Student: The target is the type I restriction enzyme HindI endonuclease subunit-like C-terminal domain-containing protein: MLPETKVHQSQMELTYEEKAFFDVLTADPEVIKSMESDILIKIAKELAKTIRDNLSHAWHEKAQTQAKMRKEIKRLLRKYDYPPNKSEKAIQQVLEQARLQCIYNKSLVAK

The starting antibody Fv is: VH: EVKLQESGGGLVQPGGSLKLSCATSGFTFSSYYMYWVRQTPEKRLEWVAYIRAKSGNTYYPDTVKGRFTISRDNAKNTLYLQMSRLKSEDTAMYYCARQLKRGVLEYWGQGTTVTVSS VL: DIVLTQSPSSLSASLGDTITITCHASQNIEDYLSWYQQKPGNIPKLLIYKDGTLHTGVPSRFSGSGSGTGFTLTISSLQPEDIATYYCQQAYTSDITFGGGTKLEIK

Computed backbone of the complex, before any changes:
Amino acid sequence: MLPETKVHQSQMELTYEEKAFFDVLTADPEVIKSMESDILIKIAKELAKTIRDNLSHAWHEKAQTQAKMRKEIKRLLRKYDYPPNKSEKAIQQVLEQARLQCIYNKSLVAK
Amino acid sequence: EVKLQESGGGLVQPGGSLKLSCATSGFTFSSYYMYWVRQTPEKRLEWVAYIRAKSGNTYYPDTVKGRFTISRDNAKNTLYLQMSRLKSEDTAMYYCARQLKRGVLEYWGQGTTVTVSS
Amino acid sequence: DIVLTQSPSSLSASLGDTITITCHASQNIEDYLSWYQQKPGNIPKLLIYKDGTLHTGVPSRFSGSGSGTGFTLTISSLQPEDIATYYCQQAYTSDITFGGGTKLEIK
């Protein structure tokens, strides 16, 4: 279908890391219904960049570093008008995804 | 200059149908989410629909879901509201509005009055 | 639905006064609250949106504050053109809702 085809084609423009964040952002169907796909792709790309930039600051497992990352993720979601009633869950899932990417693939941090 | 102009209101019997239009100019219509908001005779403001800019996905409160349909023609820069199975509580001034940010309504039209009475 | 309760429903004040209007949300809406002004016989006009941001062209004597469930619109140095009904509105959910309005009169 045209909407699913468009989302699929847009997802093919994403790196594996960006696609993982896109999948987190779109886990709740109400988000897909309320936001344009190209905006969700922009959020996913900026999340990947934001997380990479903050990983160089030793964010791993320290409460202060996690609080900073959480604030930056929330700021990003707010910038693009991500549904605020869905944001807390999305932030938690983005942080979990970022932790998994950091633990299992250190090469993402090198670049 | 942003301009929004509603039309198509009038007197209609309960159970009837009516289609409202909102002609727009002065901005790239296809880039903006658009809303219909009504004001009752008691002066209460109630949101009745919005439509996304590109995909055309639509949202409605339960009070009008299944009876009202918002649509847009981006080639004509025009927003529509098809109203069906009208009730007396649908009597209101109907405004179209352009979103500034999610749920924030920056520009409003002058309104068109819908009166549902037997 | 998120219910917004405005208080008072009407008030009367003198030119030059500072007045406050409150809006209470039935649940936490963070700072996703806007204020609209509707002068008699006119259409609603956006004054303030989320986190108290003043819309372009709105005089600085208007200010909005609050978060969570309690919000306040403050109008200082009340002017004759401030005669209007004021509405709060939340955008925390896609099902946006408005308060019942506060009618301001100048005596």

Tutor: All structures and binding effects here are predictions, not measurements, and may be mistaken.

Student: Numbering sequentially along each chain, the first step pairs VH R102K with VL Y32Q. R102 lies against target D81, P83 and P84, its backbone hydrogen-bonding to D81. Y32 touches target P84 and hydrogen-bonds to R78. Is predicted binding tighter, looser or the same?

Tutor: Far looser, with no reliable placement on the target. Disturbed packing around P84 may be responsible, but neither replacement can be singled out. The starting design remains our reference.

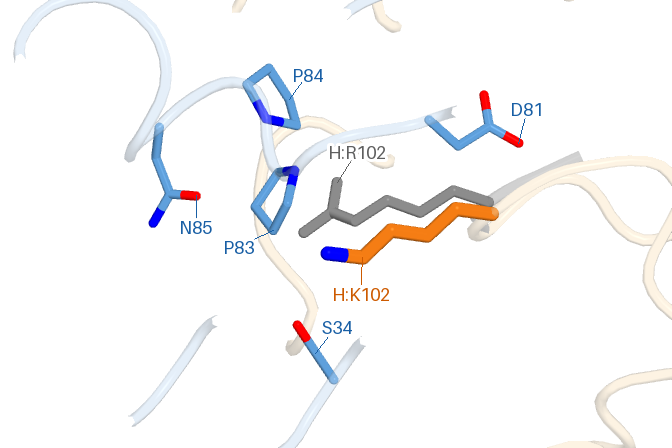
VH R102K overlaid on the earlier pose near target D81, P83 and P84, with the old side chain gray, the new orange and target residues blue. The close-ups each come from a single predicted structure, whose polar contacts are dashed; only those that persist from model to model count as bonds in the text.

Student: VH Y50 only grazes target S34. Would Y50L help or hurt the modelled interaction?

Tutor: Neither, really. Leucine makes no lasting contact, and the tyrosine's light touch apparently adds little. The reference keeps Y50.

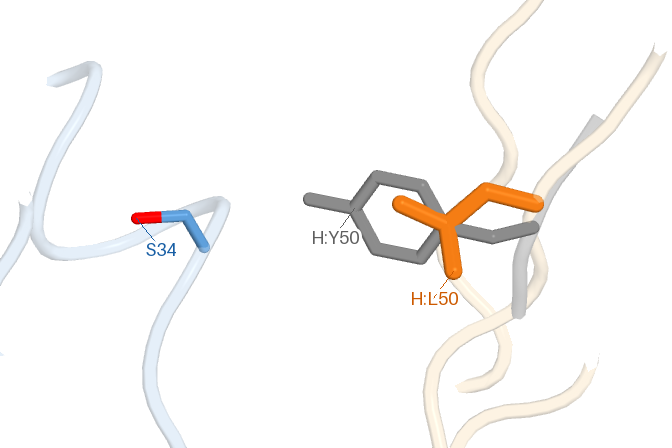
VH Y50L beside target S34.

Student: VL T93 just brushes target N85. Is the T93P variant predicted to bind less well than the reference?

Tutor: Yes, far less well, and its position is uncertain. So faint a contact doesn't explain that. Proline restricts the backbone and may distort CDR-L3.

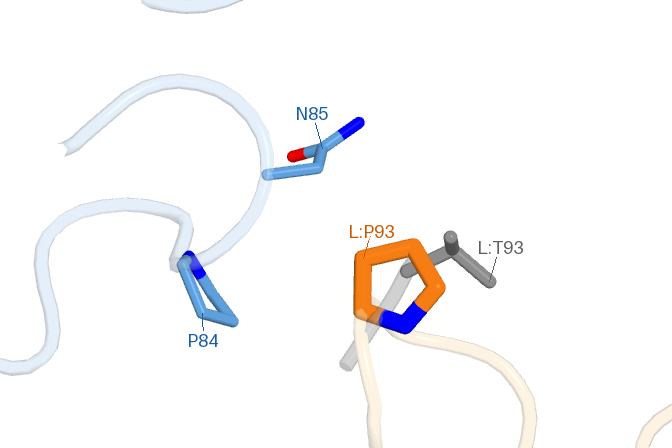
VL T93P near target P84 and N85.

Student: VH K54 forms a salt bridge with target D38, and meets E36 through packing and a backbone hydrogen bond. VL E30 skims target K74 and P84. What is the verdict on VH K54I with VL E30N?

Tutor: Looser predicted binding, without a dependable pose. Each replacement removes a charge, and either loss could matter.

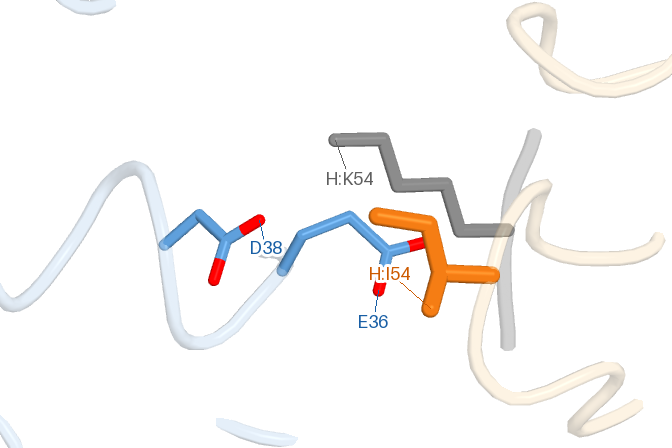
VH K54I near target E36 and D38.

Student: VH R52 hydrogen-bonds to the backbone of target I32, K33 and M35, rests against K33, M35 and E36, and forms a salt bridge with E36. Would R52A help or hurt?

Tutor: It helps predicted binding, and this becomes the reference. Alanine hardly reaches E36, so the contacts don't explain the gain. Perhaps fitting a bulky arginine here and stripping away its water costs more than its bonds repay.

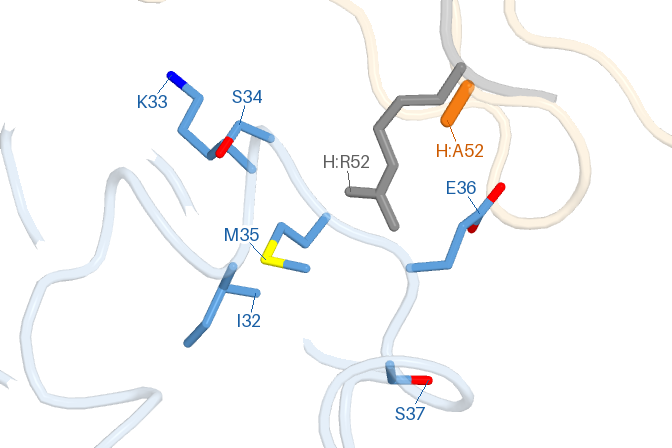
VH R52A alongside target I32 through S37.

Student: VL Y92 sits against target P84 and N85. Does Y92T weaken computed binding?

Tutor: Yes, greatly, and no trustworthy pose emerges. Short, branched threonine probably cannot cover the surface that the ring does.

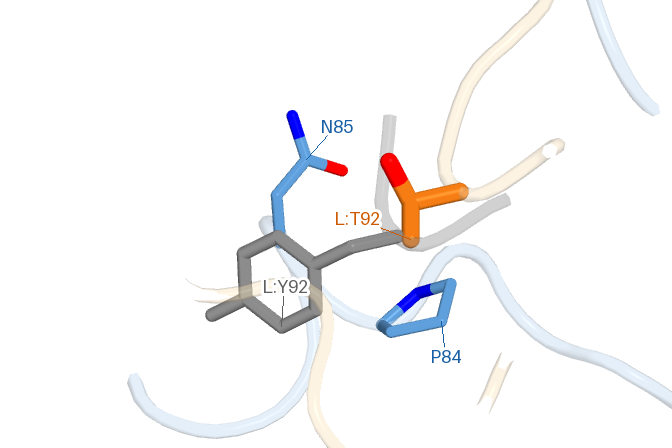
VL Y92T near target P84 and N85.

Student: Take VL E30N alone, where the glutamate skims target K74 and P84. Tighter, looser or the same?

Tutor: Looser, by prediction. Asparagine holds no steady contact. Elsewhere, VH Y59 trades its hydrogen bond with target E30 for bonds to the K33 and S34 backbone, and VH N57 also bonds to the K33 backbone. The negative charge near target K74 may be useful, and the reference retains it.

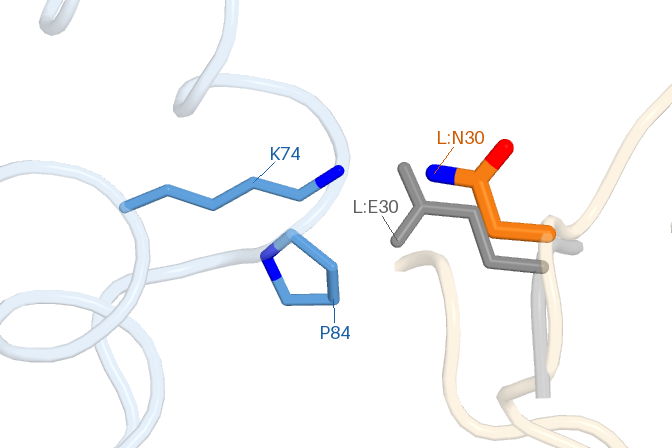
VL E30N near target K74 and P84.

Student: VH K54 engages target E36 and D38, while VL Y92 covers target P84 and N85. Would VH K54H with VL Y92S help or hurt?

Tutor: The pair is predicted to hurt badly, leaving the binding geometry unresolved. Histidine is mostly uncharged and serine has no ring, so both the salt bridge and the packing could suffer.

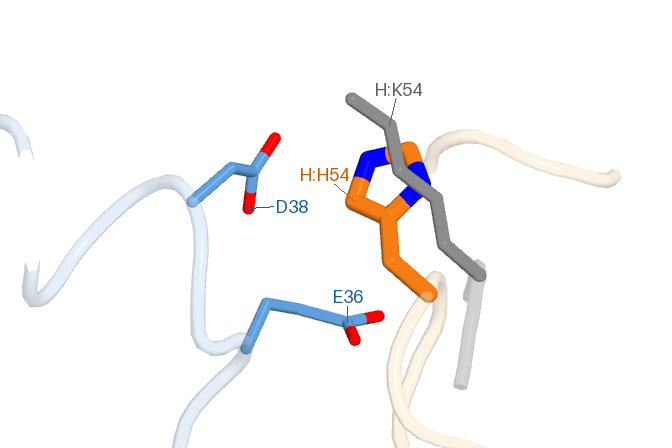
VH K54H overlaid on the earlier pose near target E36 and D38.

Student: VH Y59 hydrogen-bonds to target E30, and VL K50 presses against the like-charged target R78. Does a variant with VH Y59I and VL K50R bind less well?

Tutor: No, it is predicted to bind better, and both replacements enter the reference. I59 leans on target K33. R50 remains near R78 but forms a salt bridge with target D81. Nonpolar contact with the lysine, the charge pairing, or both could account for the gain.

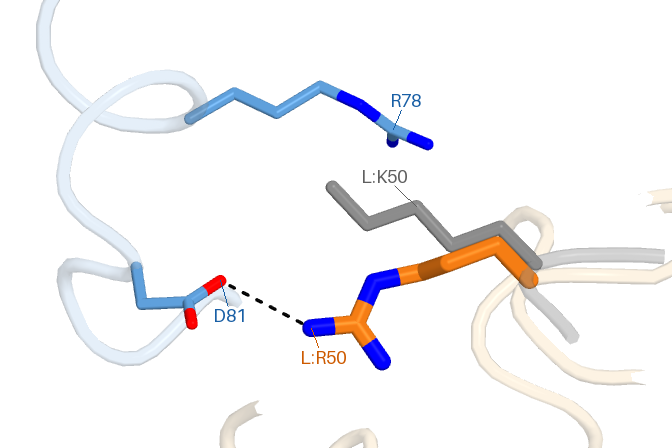
VL K50R near target R78 and D81.

Student: VL Y32 now rests on target P84. What is your verdict on Y32L?

Tutor: Looser in the model. Leucine still touches P84. Meanwhile VH N57 gains a bond to the target K33 backbone, but like charges meet: VL E30 approaches target E88, and VL R50 presses on target R78. That repulsion may contribute, or a flat ring may simply suit proline better.

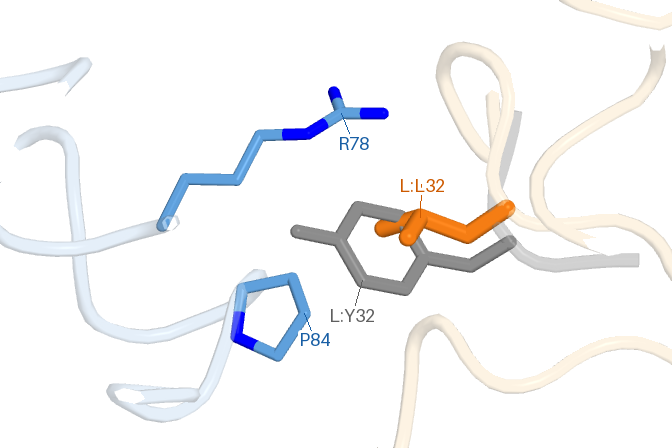
VL Y32L near target R78 and P84.

Student: VH K54 still holds target E36 and D38. Would K54G alone help or hurt?

Tutor: It hurts predicted binding. Glycine keeps the backbone hydrogen bond to E36 but loses the packing there and the salt bridge to D38. This suggests that the lysine side chain itself matters on this acidic patch.

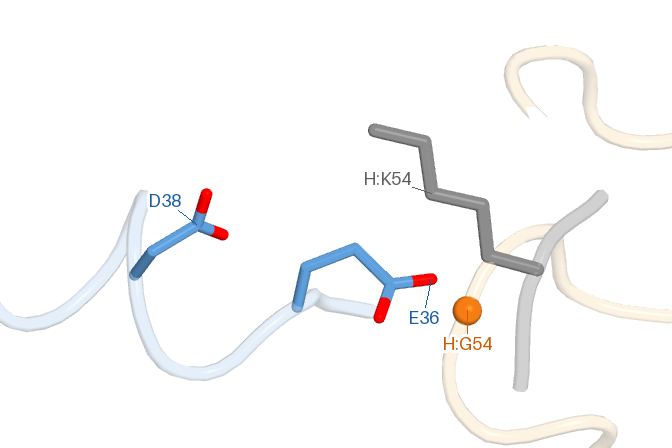
VH K54G near target E36 and D38.

Student: VL Y32 and Y92 both touch target P84, and Y92 also meets N85. Is binding expected to weaken with Y32N and Y92Q together?

Tutor: Yes, so both tyrosines stay. The new residues still reach P84, Q92 makes a backbone-to-backbone hydrogen bond with N85, and VH N57 bonds to the target K33 backbone. Polar amides probably offer proline a poorer surface than aromatic rings do.

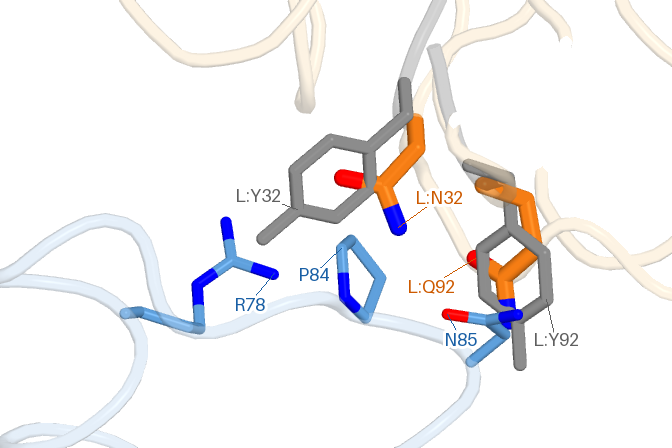
VL Y32N and Y92Q near target R78, P84 and N85.

Student: The next step combines VH K54Y and R102F. The lysine contacts target E36 and D38, and the arginine target D81, P83 and P84. Tighter, looser or the same?

Tutor: Far looser as computed, with no pose reliable enough to read contacts from. Both replacements put neutral rings where positive charges face acidic residues, a plausible cost, though their shares can't be separated.

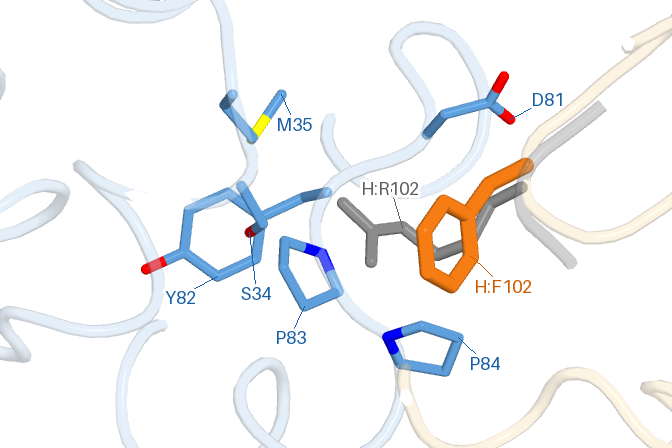
VH R102F with target S34, M35 and D81 through P84.

Student: VH I59 lies against target K33, and VH K101 against target D81. Would I59F with K101R help or hurt?

Tutor: The pair helps modelled binding and joins the reference. F59 spans target K33 and S34. R101 keeps touching D81, adding a salt bridge to it and a hydrogen bond to the target R78 backbone. VH N57 and T58 gain hydrogen bonds to target K33, while VH Y33 and N57 lose theirs to the backbone of target E36 and I32, respectively. The broader ring or arginine's extra hydrogen-bond donors could explain the improvement.

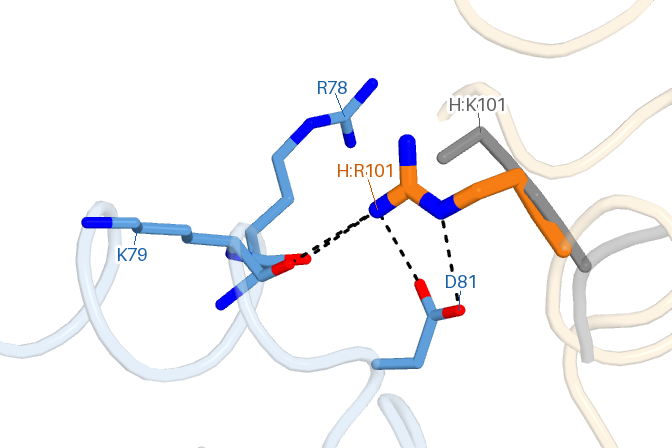
VH K101R near target R78, K79 and D81.

Student: VH Y50 still only grazes target S34. Does the Y50W variant bind less well than the reference?

Tutor: No, it is predicted to bind better, and it is kept. W50 settles against S34, and VH F59 now also touches target E30. The larger ring probably closes a gap that tyrosine and leucine leave open.

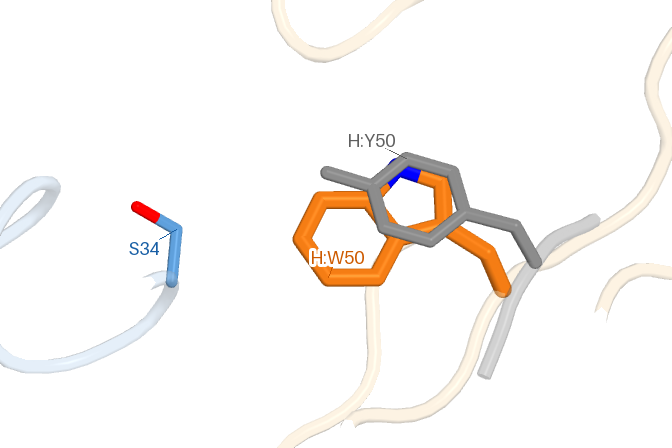
VH Y50W beside target S34.

Student: Which design comes out best overall?

Tutor: This one, with VH Y50W, R52A, Y59F and K101R, plus VL K50R. Its predicted binding is far better than the starting design's, and its interface is modelled with confidence. Its sequence is: VH: EVKLQESGGGLVQPGGSLKLSCATSGFTFSSYYMYWVRQTPEKRLEWVAWIAAKSGNTFYPDTVKGRFTISRDNAKNTLYLQMSRLKSEDTAMYYCARQLRRGVLEYWGQGTTVTVSS VL: DIVLTQSPSSLSASLGDTITITCHASQNIEDYLSWYQQKPGNIPKLLIYRDGTLHTGVPSRFSGSGSGTGFTLTISSLQPEDIATYYCQQAYTSDITFGGGTKLEIK

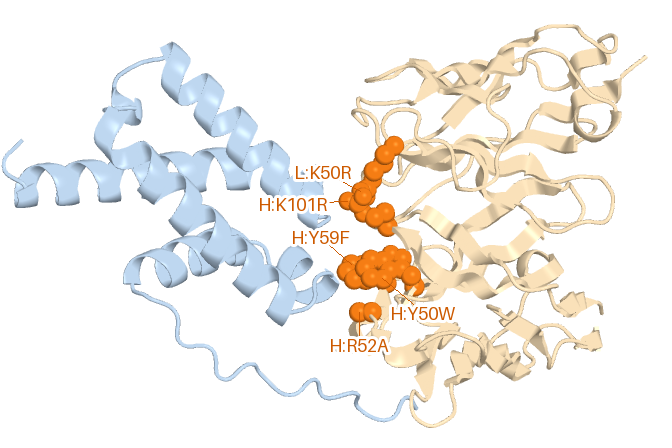
The whole final complex, with the target pale blue, the binder pale orange and side chains that differ from the start as orange spheres.

Student: What does this target want from a binder?

Tutor: Around target K33 and S34, the predictions favor large aromatics at VH 50 and 59, with small alanine over arginine at VH 52. They also favor rings at VL 32 and 92 against target P84.

Elsewhere they favor complementary charges: lysine at VH 54 for target E36 and D38, and arginines at VH 101, VH 102 and VL 50 around target D81, although the evidence for those arginines comes only from paired replacements. Acidic VL E30 pairs with target K74, and VL D31 and D51 with target R78.

The predictions argue against proline at VL 93, shrinking the two VL tyrosines, and removing the charge at VH 54 or VL 30.